# Designing a minibinder for an AraC effector-binding domain

The target is an AraC effector-binding domain-containing protein from Rhodobacterales.

Target sequence: MALMQSTKGKHKMSKVEIRKTDERRIVGLPHKGSYMDVPKVFQKVSAIATSGDLWPDVKSMLGLYYDDPSTVAEADLRSFAAIEVSADLALPDGLEEMRIPKGDVAVLVFRGPYSGLKAAYDYLYGEWLPNSGREMRHEPSYEVYLNSPMDTASEELLTEICVPLV

Starting binder: SKKFLKKIRKILEESFEFFEKYRKIFKNFPKNGKKSLKYLFIMIYRVAALFGIDSSSVSDEINKFLRRLR

Co-folded model of the target and the binder:
Amino acid sequence: MALMQSTKGKHKMSKVEIRKTDERRIVGLPHKGSYMDVPKVFQKVSAIATSGDLWPDVKSMLGLYYDDPSTVAEADLRSFAAIEVSADLALPDGLEEMRIPKGDVAVLVFRGPYSGLKAAYDYLYGEWLPNSGREMRHEPSYEVYLNSPMDTASEELLTEICVPLV
Amino acid sequence: SKKFLKKIRKILEESFEFFEKYRKIFKNFPKNGKKSLKYLFIMIYRVAALFGIDSSSVSDEINKFLRRLR
């Protein structure tokens, strides 16, 4: 019986899985302009959530980055800084609602520092998606952060890169 | 990088002022404050990575902020 030799790579990327996801309800704020300012946008979201005592009802944090900075002028970049909440939470004053439709989603669970996410995107868009036989929906990709650098070493950070599929 | 770090300092200063007020009003601040900070730090580090900014520089600013909160 031949020994199975595991693949040795520089990054241990999880396989891209196609998941059937339920609708996700997110609340947050849009931003037009440099992504450098997105943390300030999220600070506003966070202040509203704290004042309204919403944190017990928050399921996750998502970042939506609609535009590629290499091809879209800085003033025109679009993003949405958001927290995921239950369907029945009353919409807080000062936040905007968005729903991510249910459907098939390509999910890459990336383990490592956020500086490694560029390589994960390059793989996902440059290799996996062209060879998948699938097409992207006309919806933004989104990131779901499964843990935080506040209490997690950079090598153990977990980020889901989520690409909605037709 | 100097530009982003200045923005981070301002964000953290504003957060400090907010959390000082919030802490005085709400008895459940330790839990809610921690969760709020966890998510703010995600966004700070994630955006720093988009701009190629070294995480140790970001950590230095965040540690200064955390020492002020006690």
């Amino acid at each position: 019986m031949a020994l199975m030799q595991s693949t040795k790579g520089k990054h241990k990327m999880s396989k891209v899985e196609i998941r059937k996801t339920d609708e996700r309800r997110i609340v947050g704020l849009p931003h037009k302009g440099s992504y450098m300012d997105v943390p300030k946008v999220f600070q506003k979201v966070s202040a509203i959530a704290t004042s309204g005592d919403l944190w017990p009802d928050v399921k996750s944090m998502l970042g939506l980055y609609y535009d590629d900075p290499s091809t879209v002028a800085e003033a025109d970049l679009r993003s949405f800084a958001a927290i995921e909440v239950s369907a029945d939470l009353a919409l807080p004053d000062g936040l905007e609602e968005m729903r991510i439709p249910k459907g098939d989603v390509a999910v890459l669970v990336f383990r490592g520092p956020y500086s490694g996410l560029k390589a994960a995107y390059d793989y996902l868009y440059g290799e996996w998606l062209p060879n998948s036989g699938r097409e992207m929906r006309h919806e933004p990709s989104y990131e779901v952060y499964l843990n935080s650098p506040m209490d997690t070493a950079s090598e153990e950070l977990l980020t889901e890169i989520c690409v909605p599929l037709v | 990088s100097k530009k982003f770090l200045k923005k981070i300092r301002k964000i953290l200063e504003e957060s400090f002022e907010f959390f000082e007020k919030y802490r005085k009003i709400f008895k459940n601040f330790p839990k809610n404050g921690k969760k709020s900070l966890k998510y703010l730090f995600i966004m700070i580090y994630r955006v720093a990575a988009l701009f190629g900014i070294d995480s140790s520089s970001v950590s230095d600013e965040i540690n200064k902020f955390l020492r002020r909160l006690r």

Every structure and effect described here comes from computer modelling, and none has been confirmed by experiment.

## The middle of helix 2 and its neighbours

What do I11D and Y39L do together? Binder I11 touches target P39, K40 and Q43, while binder Y39 lies against target F42, W55, V58, S60, M61 and I83.

Prediction: The modelled interface deteriorates relative to the template, the best design so far, which only an improvement replaces. D11 keeps just target K40, and L39 keeps target F42, W55 and M61. Either loss of packing could be responsible.

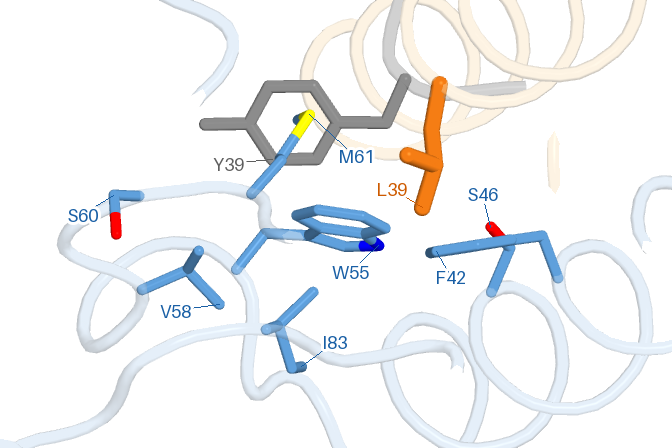
Y39L near target F42, W55 and M61, with the old side chain gray, the new one orange and target residues blue. Each close-up shows one of several predicted models, with close polar atoms joined by dashes; the text counts only contacts that most of the models share.

How does I42Y fare? Binder I42 nestles among target M61, Y145, S148 and P149.

Prediction: The predicted loss is large. Tyrosine hydrogen-bonds to the target's N147 backbone, but binder K38 loses its bond to target S148, and binder L37 and K38 leave target M150. The ring probably crowds this loop.

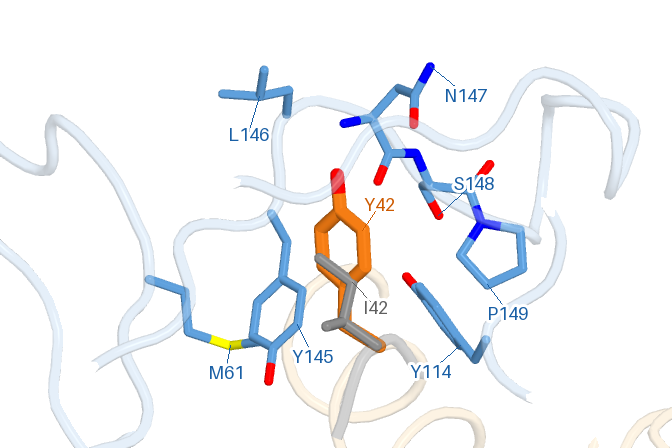
I42Y with target M61, Y145 and N147 to P149.

What follows from Y22T with L40N? Binder Y22 rests on target T50, and binder L40 on target Q43.

Prediction: The pair is predicted to be harmful. T22 has no stable contact, while N40 touches target F42 and hydrogen-bonds to target S46. That bond may not repay the hydrophobic surface given up.

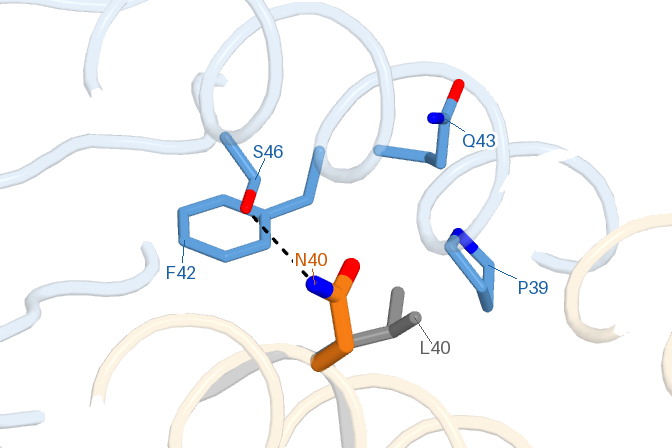
L40N with target F42, Q43 and S46.

What is the effect of R46F? Binder R46 lies along target Y114, L117 and Y145 and forms a salt bridge with target E143.

Prediction: The modelled interface deteriorates sharply. Phenylalanine keeps those neighbours and adds target Y65, but likely covers the E143 carboxylate without offering it a polar partner.

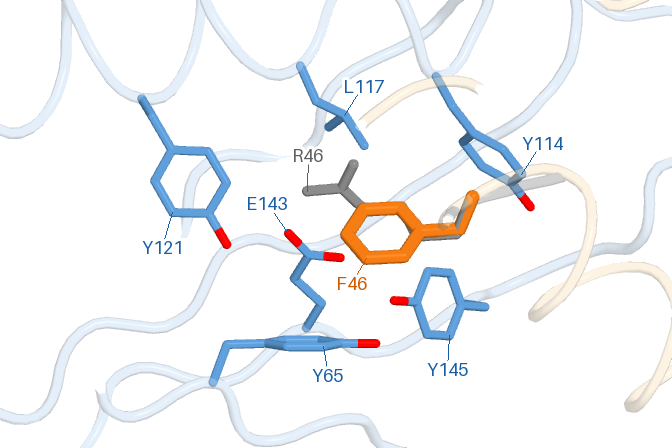
R46F among target Y65, Y114, L117, E143 and Y145.

What about Y39V alone? The binder's tyrosine spans the target patch around F42, W55 and M61.

Prediction: Little changes. Valine still touches those residues, so the ring's longer reach seems dispensable. This casts suspicion on I11D in the first variant, without proving it responsible.

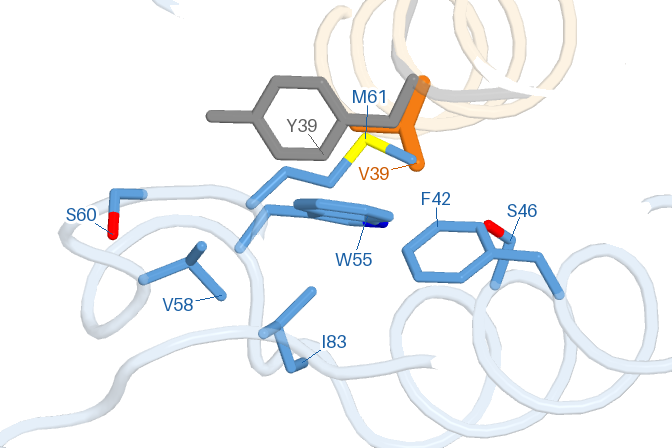
Y39V beside target F42, W55 and M61.

How do L37N and R46W fare together? Binder L37 touches target M150, and binder R46 pairs with target E143.

Prediction: A large predicted loss results, and the binder cannot be placed reliably. Tryptophan is bulky and cannot form the salt bridge, a plausible cause, though L37N may contribute.

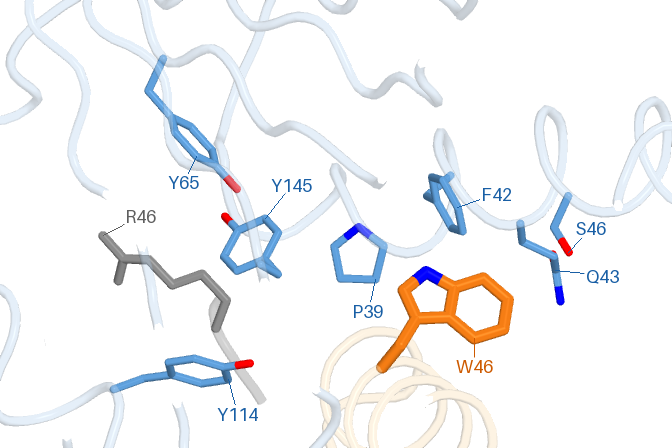
R46W, laid onto the template's pose, near target Y65, Y114 and Y145.

## Helix 1 and the start of helix 2

What does Y22N do? Binder Y22 leans on target T50.

Prediction: It is predicted to be harmless. Asparagine finds no lasting partner, so this contact appears optional, and L40N becomes the likelier culprit in the earlier pairing with Y22T.

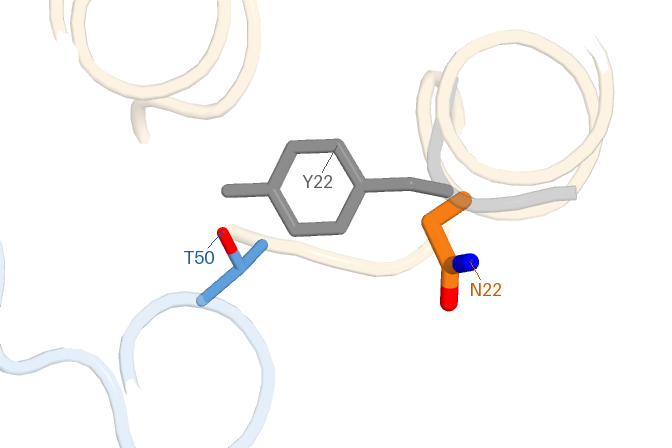
Y22N near target T50.

And K7L? Binder K7 touches target M36 and forms a salt bridge with target D37.

Prediction: The modelled interface holds steady. Leucine keeps the M36 contact without the bridge, which may be too exposed to water to count for much.

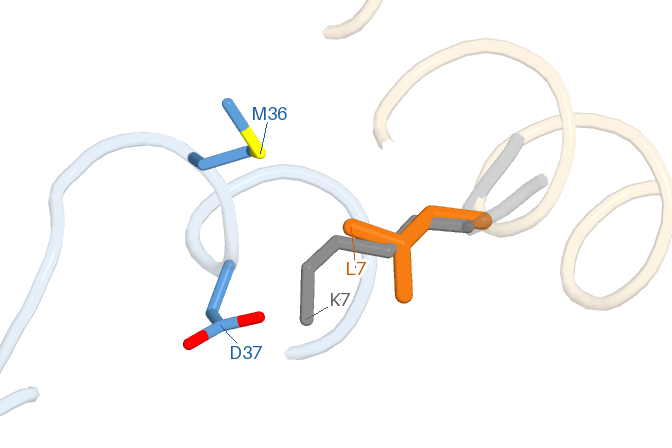
K7L beside target M36 and D37.

What comes of N32W? Binder N32 hydrogen-bonds to target D53 and touches target W55.

Prediction: This is a predicted gain, and the variant becomes the template. Tryptophan gives up the hydrogen bond but lies against target T50 and W55, where its broad ring probably buries more surface.

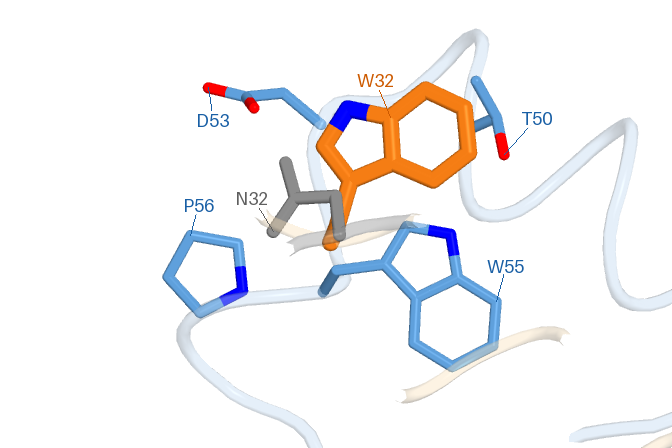
N32W with target T50, D53, W55 and P56.

## Along the helix 2 face and its flanks

What happens with M43F and A49D? Binder M43 sits among target V38, P39, F42 and M61, and binder A49 touches target Y114.

Prediction: Together they bring a predicted loss. F43 also reaches target G63 and A81, and D49 hydrogen-bonds to the target's S115 backbone. The added contacts do not explain the result; a rigid ring or a partly buried charge might.

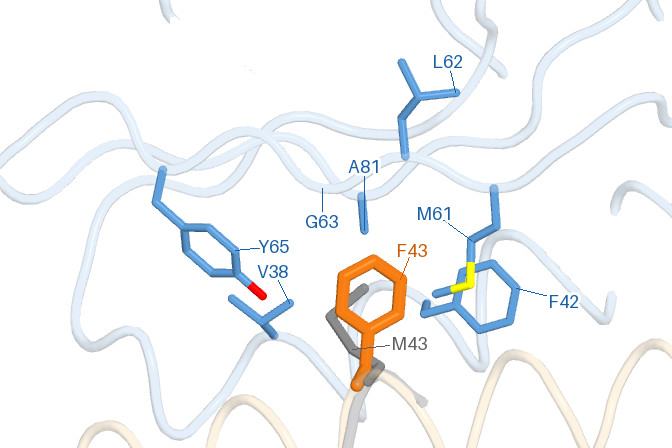
M43F among target V38, F42, M61, G63 and A81.

How does L40Y combine with R46K? In the template, binder L40 only grazes target P39 and F42, while binder R46 contacts target Y114, L117, E143 and Y145.

Prediction: The combination is predicted to be very harmful. K46 keeps the salt bridge but loses target Y145. Y40 settles on target P39, which binder I11 leaves. Lysine may be a poor stand-in for arginine's flat tip, or tyrosine may displace helix 1.

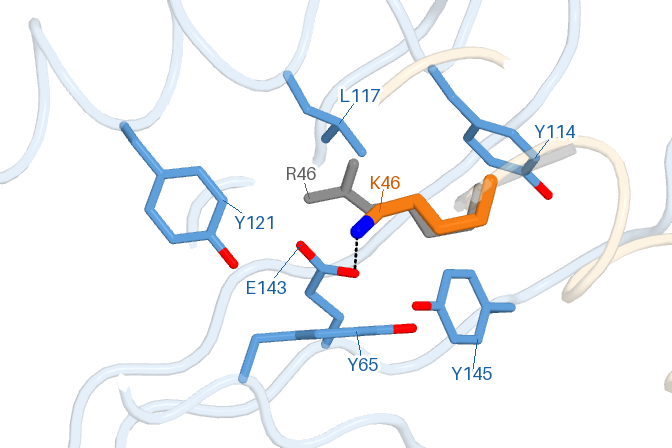
R46K with target Y114, L117, E143 and Y145.

What do E14K and W32F do? Binder E14 brushes target Q43, and binder W32 covers target T50 and W55.

Prediction: The modelled interface deteriorates. F32 touches target W55 and P56 but not T50. K14 lies against target Q43, which loses its hydrogen bonds to binder I11 and S15. Either substitution could account for the decline.

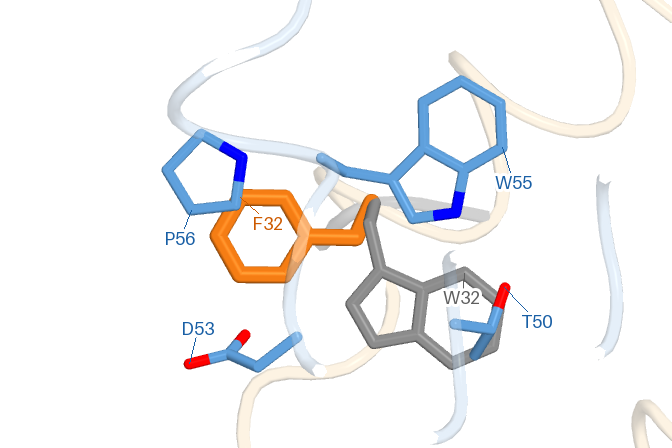
W32F with target T50, W55 and P56.

What is the effect of V47M? Binder V47 touches target M36 and P39.

Prediction: There is no appreciable change. Methionine trades target M36 for Y35, V38 and Y65, suggesting that this site accepts hydrophobic side chains of different lengths.

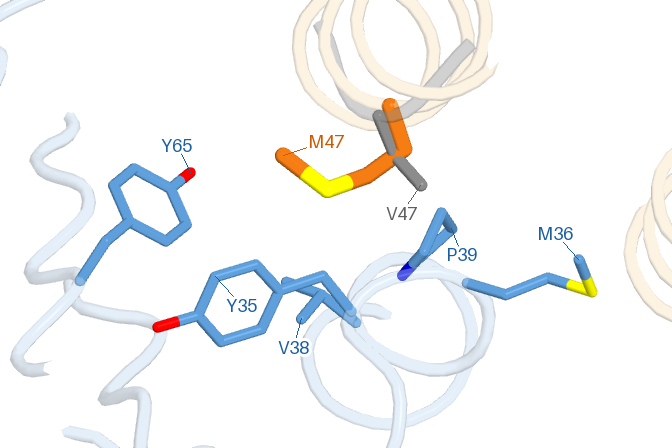
V47M among target Y35, M36, V38, P39 and Y65.

How about K34I? Binder K34 scarcely reaches target M150.

Prediction: The substitution is predicted to be harmless. Isoleucine makes a fuller contact with M150, perhaps too peripheral to matter.

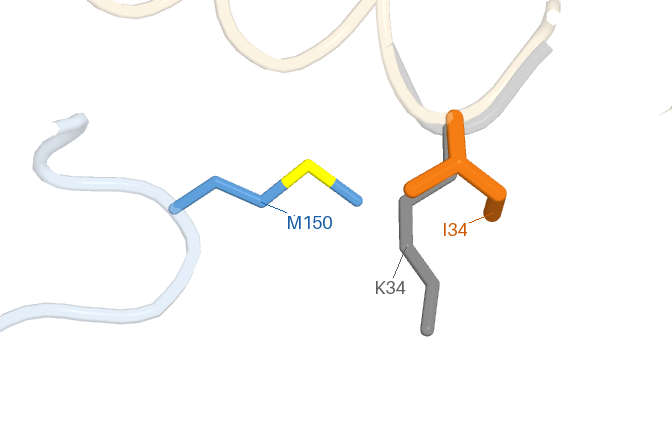
K34I beside target M150.

What does F51Y do? Binder F51 rests against target Y35 and M36.

Prediction: The variant is about level with the template. Tyrosine keeps both contacts and hydrogen-bonds to the target's Y35 backbone, possibly just replacing a bond to water.

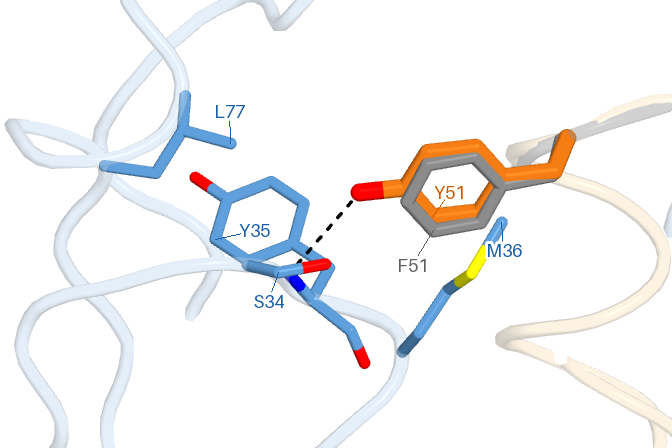
F51Y with target Y35 and M36.

## Across the helices

What results from F4D with Y39L? Binder F4 touches target M36 and P39, and binder Y39 covers the patch around target F42, W55 and M61.

Prediction: The modelled interface improves, and both substitutions enter the template. D4 keeps only target M36, and L39 only target F42 and M61, while binder F18 gains target Q43, S46 and A47. Smaller side chains may let helix 1 settle differently, but neither substitution can be credited separately.

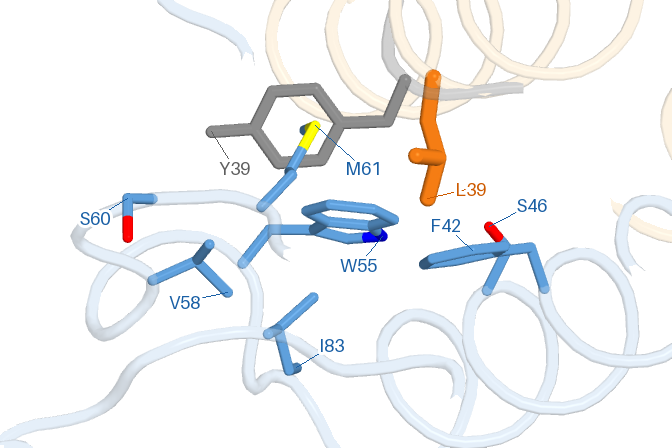
Y39L with target F42, W55 and M61.

What do I44V and S55E do? Neither binder I44, in helix 2, nor binder S55, in helix 3, has a consistent target contact.

Prediction: The outcome is essentially unchanged. V44 remains out of contact, and E55 hydrogen-bonds to target S154, probably too near the rim to help.

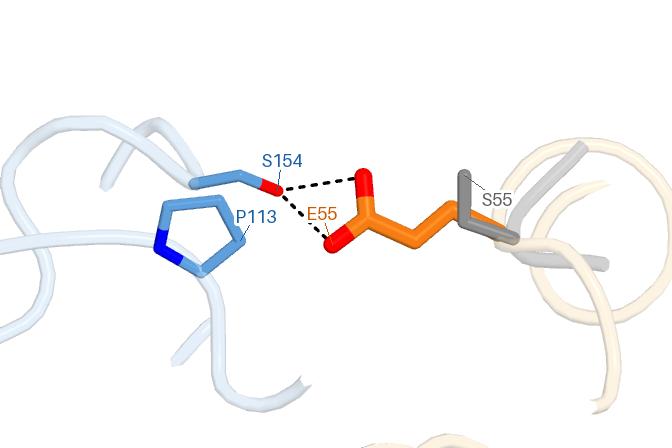
S55E near target P113 and S154.

## What the target asks of a binder

The best design carries F4D, N32W and Y39L, a large predicted gain over the start.

Final binder: SKKDLKKIRKILEESFEFFEKYRKIFKNFPKWGKKSLKLLFIMIYRVAALFGIDSSSVSDEINKFLRRLR

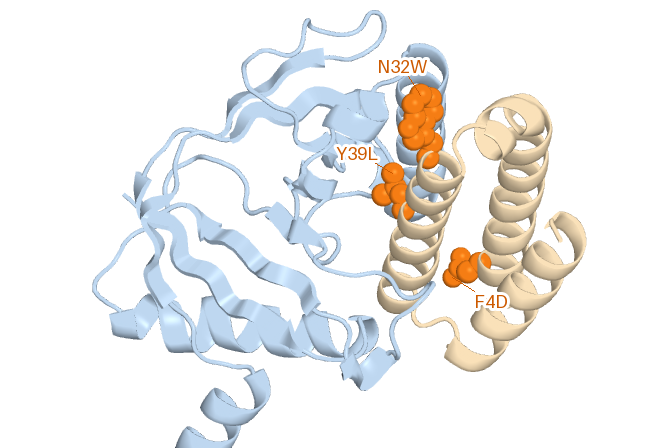
The final complex, with the target pale blue, the binder pale orange and the side chains changed from the start as orange spheres.

The predictions favor an interface carried by binder helix 2. Position 46 suits arginine, paired with target E143 and lying against target Y114 and L117; every variant replacing it fares much worse, though only R46F is tested alone. Position 42 suits a compact hydrophobic residue like isoleucine beside target Y145, S148 and P149. Position 32 favors tryptophan against target W55, the only substitution predicted to be helpful by itself.

Binder position 39 manages with an aliphatic side chain against target F42 and M61. Position 47 accepts valine or methionine, and position 51 phenylalanine or tyrosine. Positions 7, 22 and 34 tolerate the changes tried.

The predictions argue most clearly against tyrosine at binder position 42 and phenylalanine at 46. Evidence from paired substitutions also advises keeping binder I11, L40, M43 and A49, with less certainty. An added hydrogen bond is not enough to justify a substitution: none of the variants whose new side chain gains one improves the modelled interface.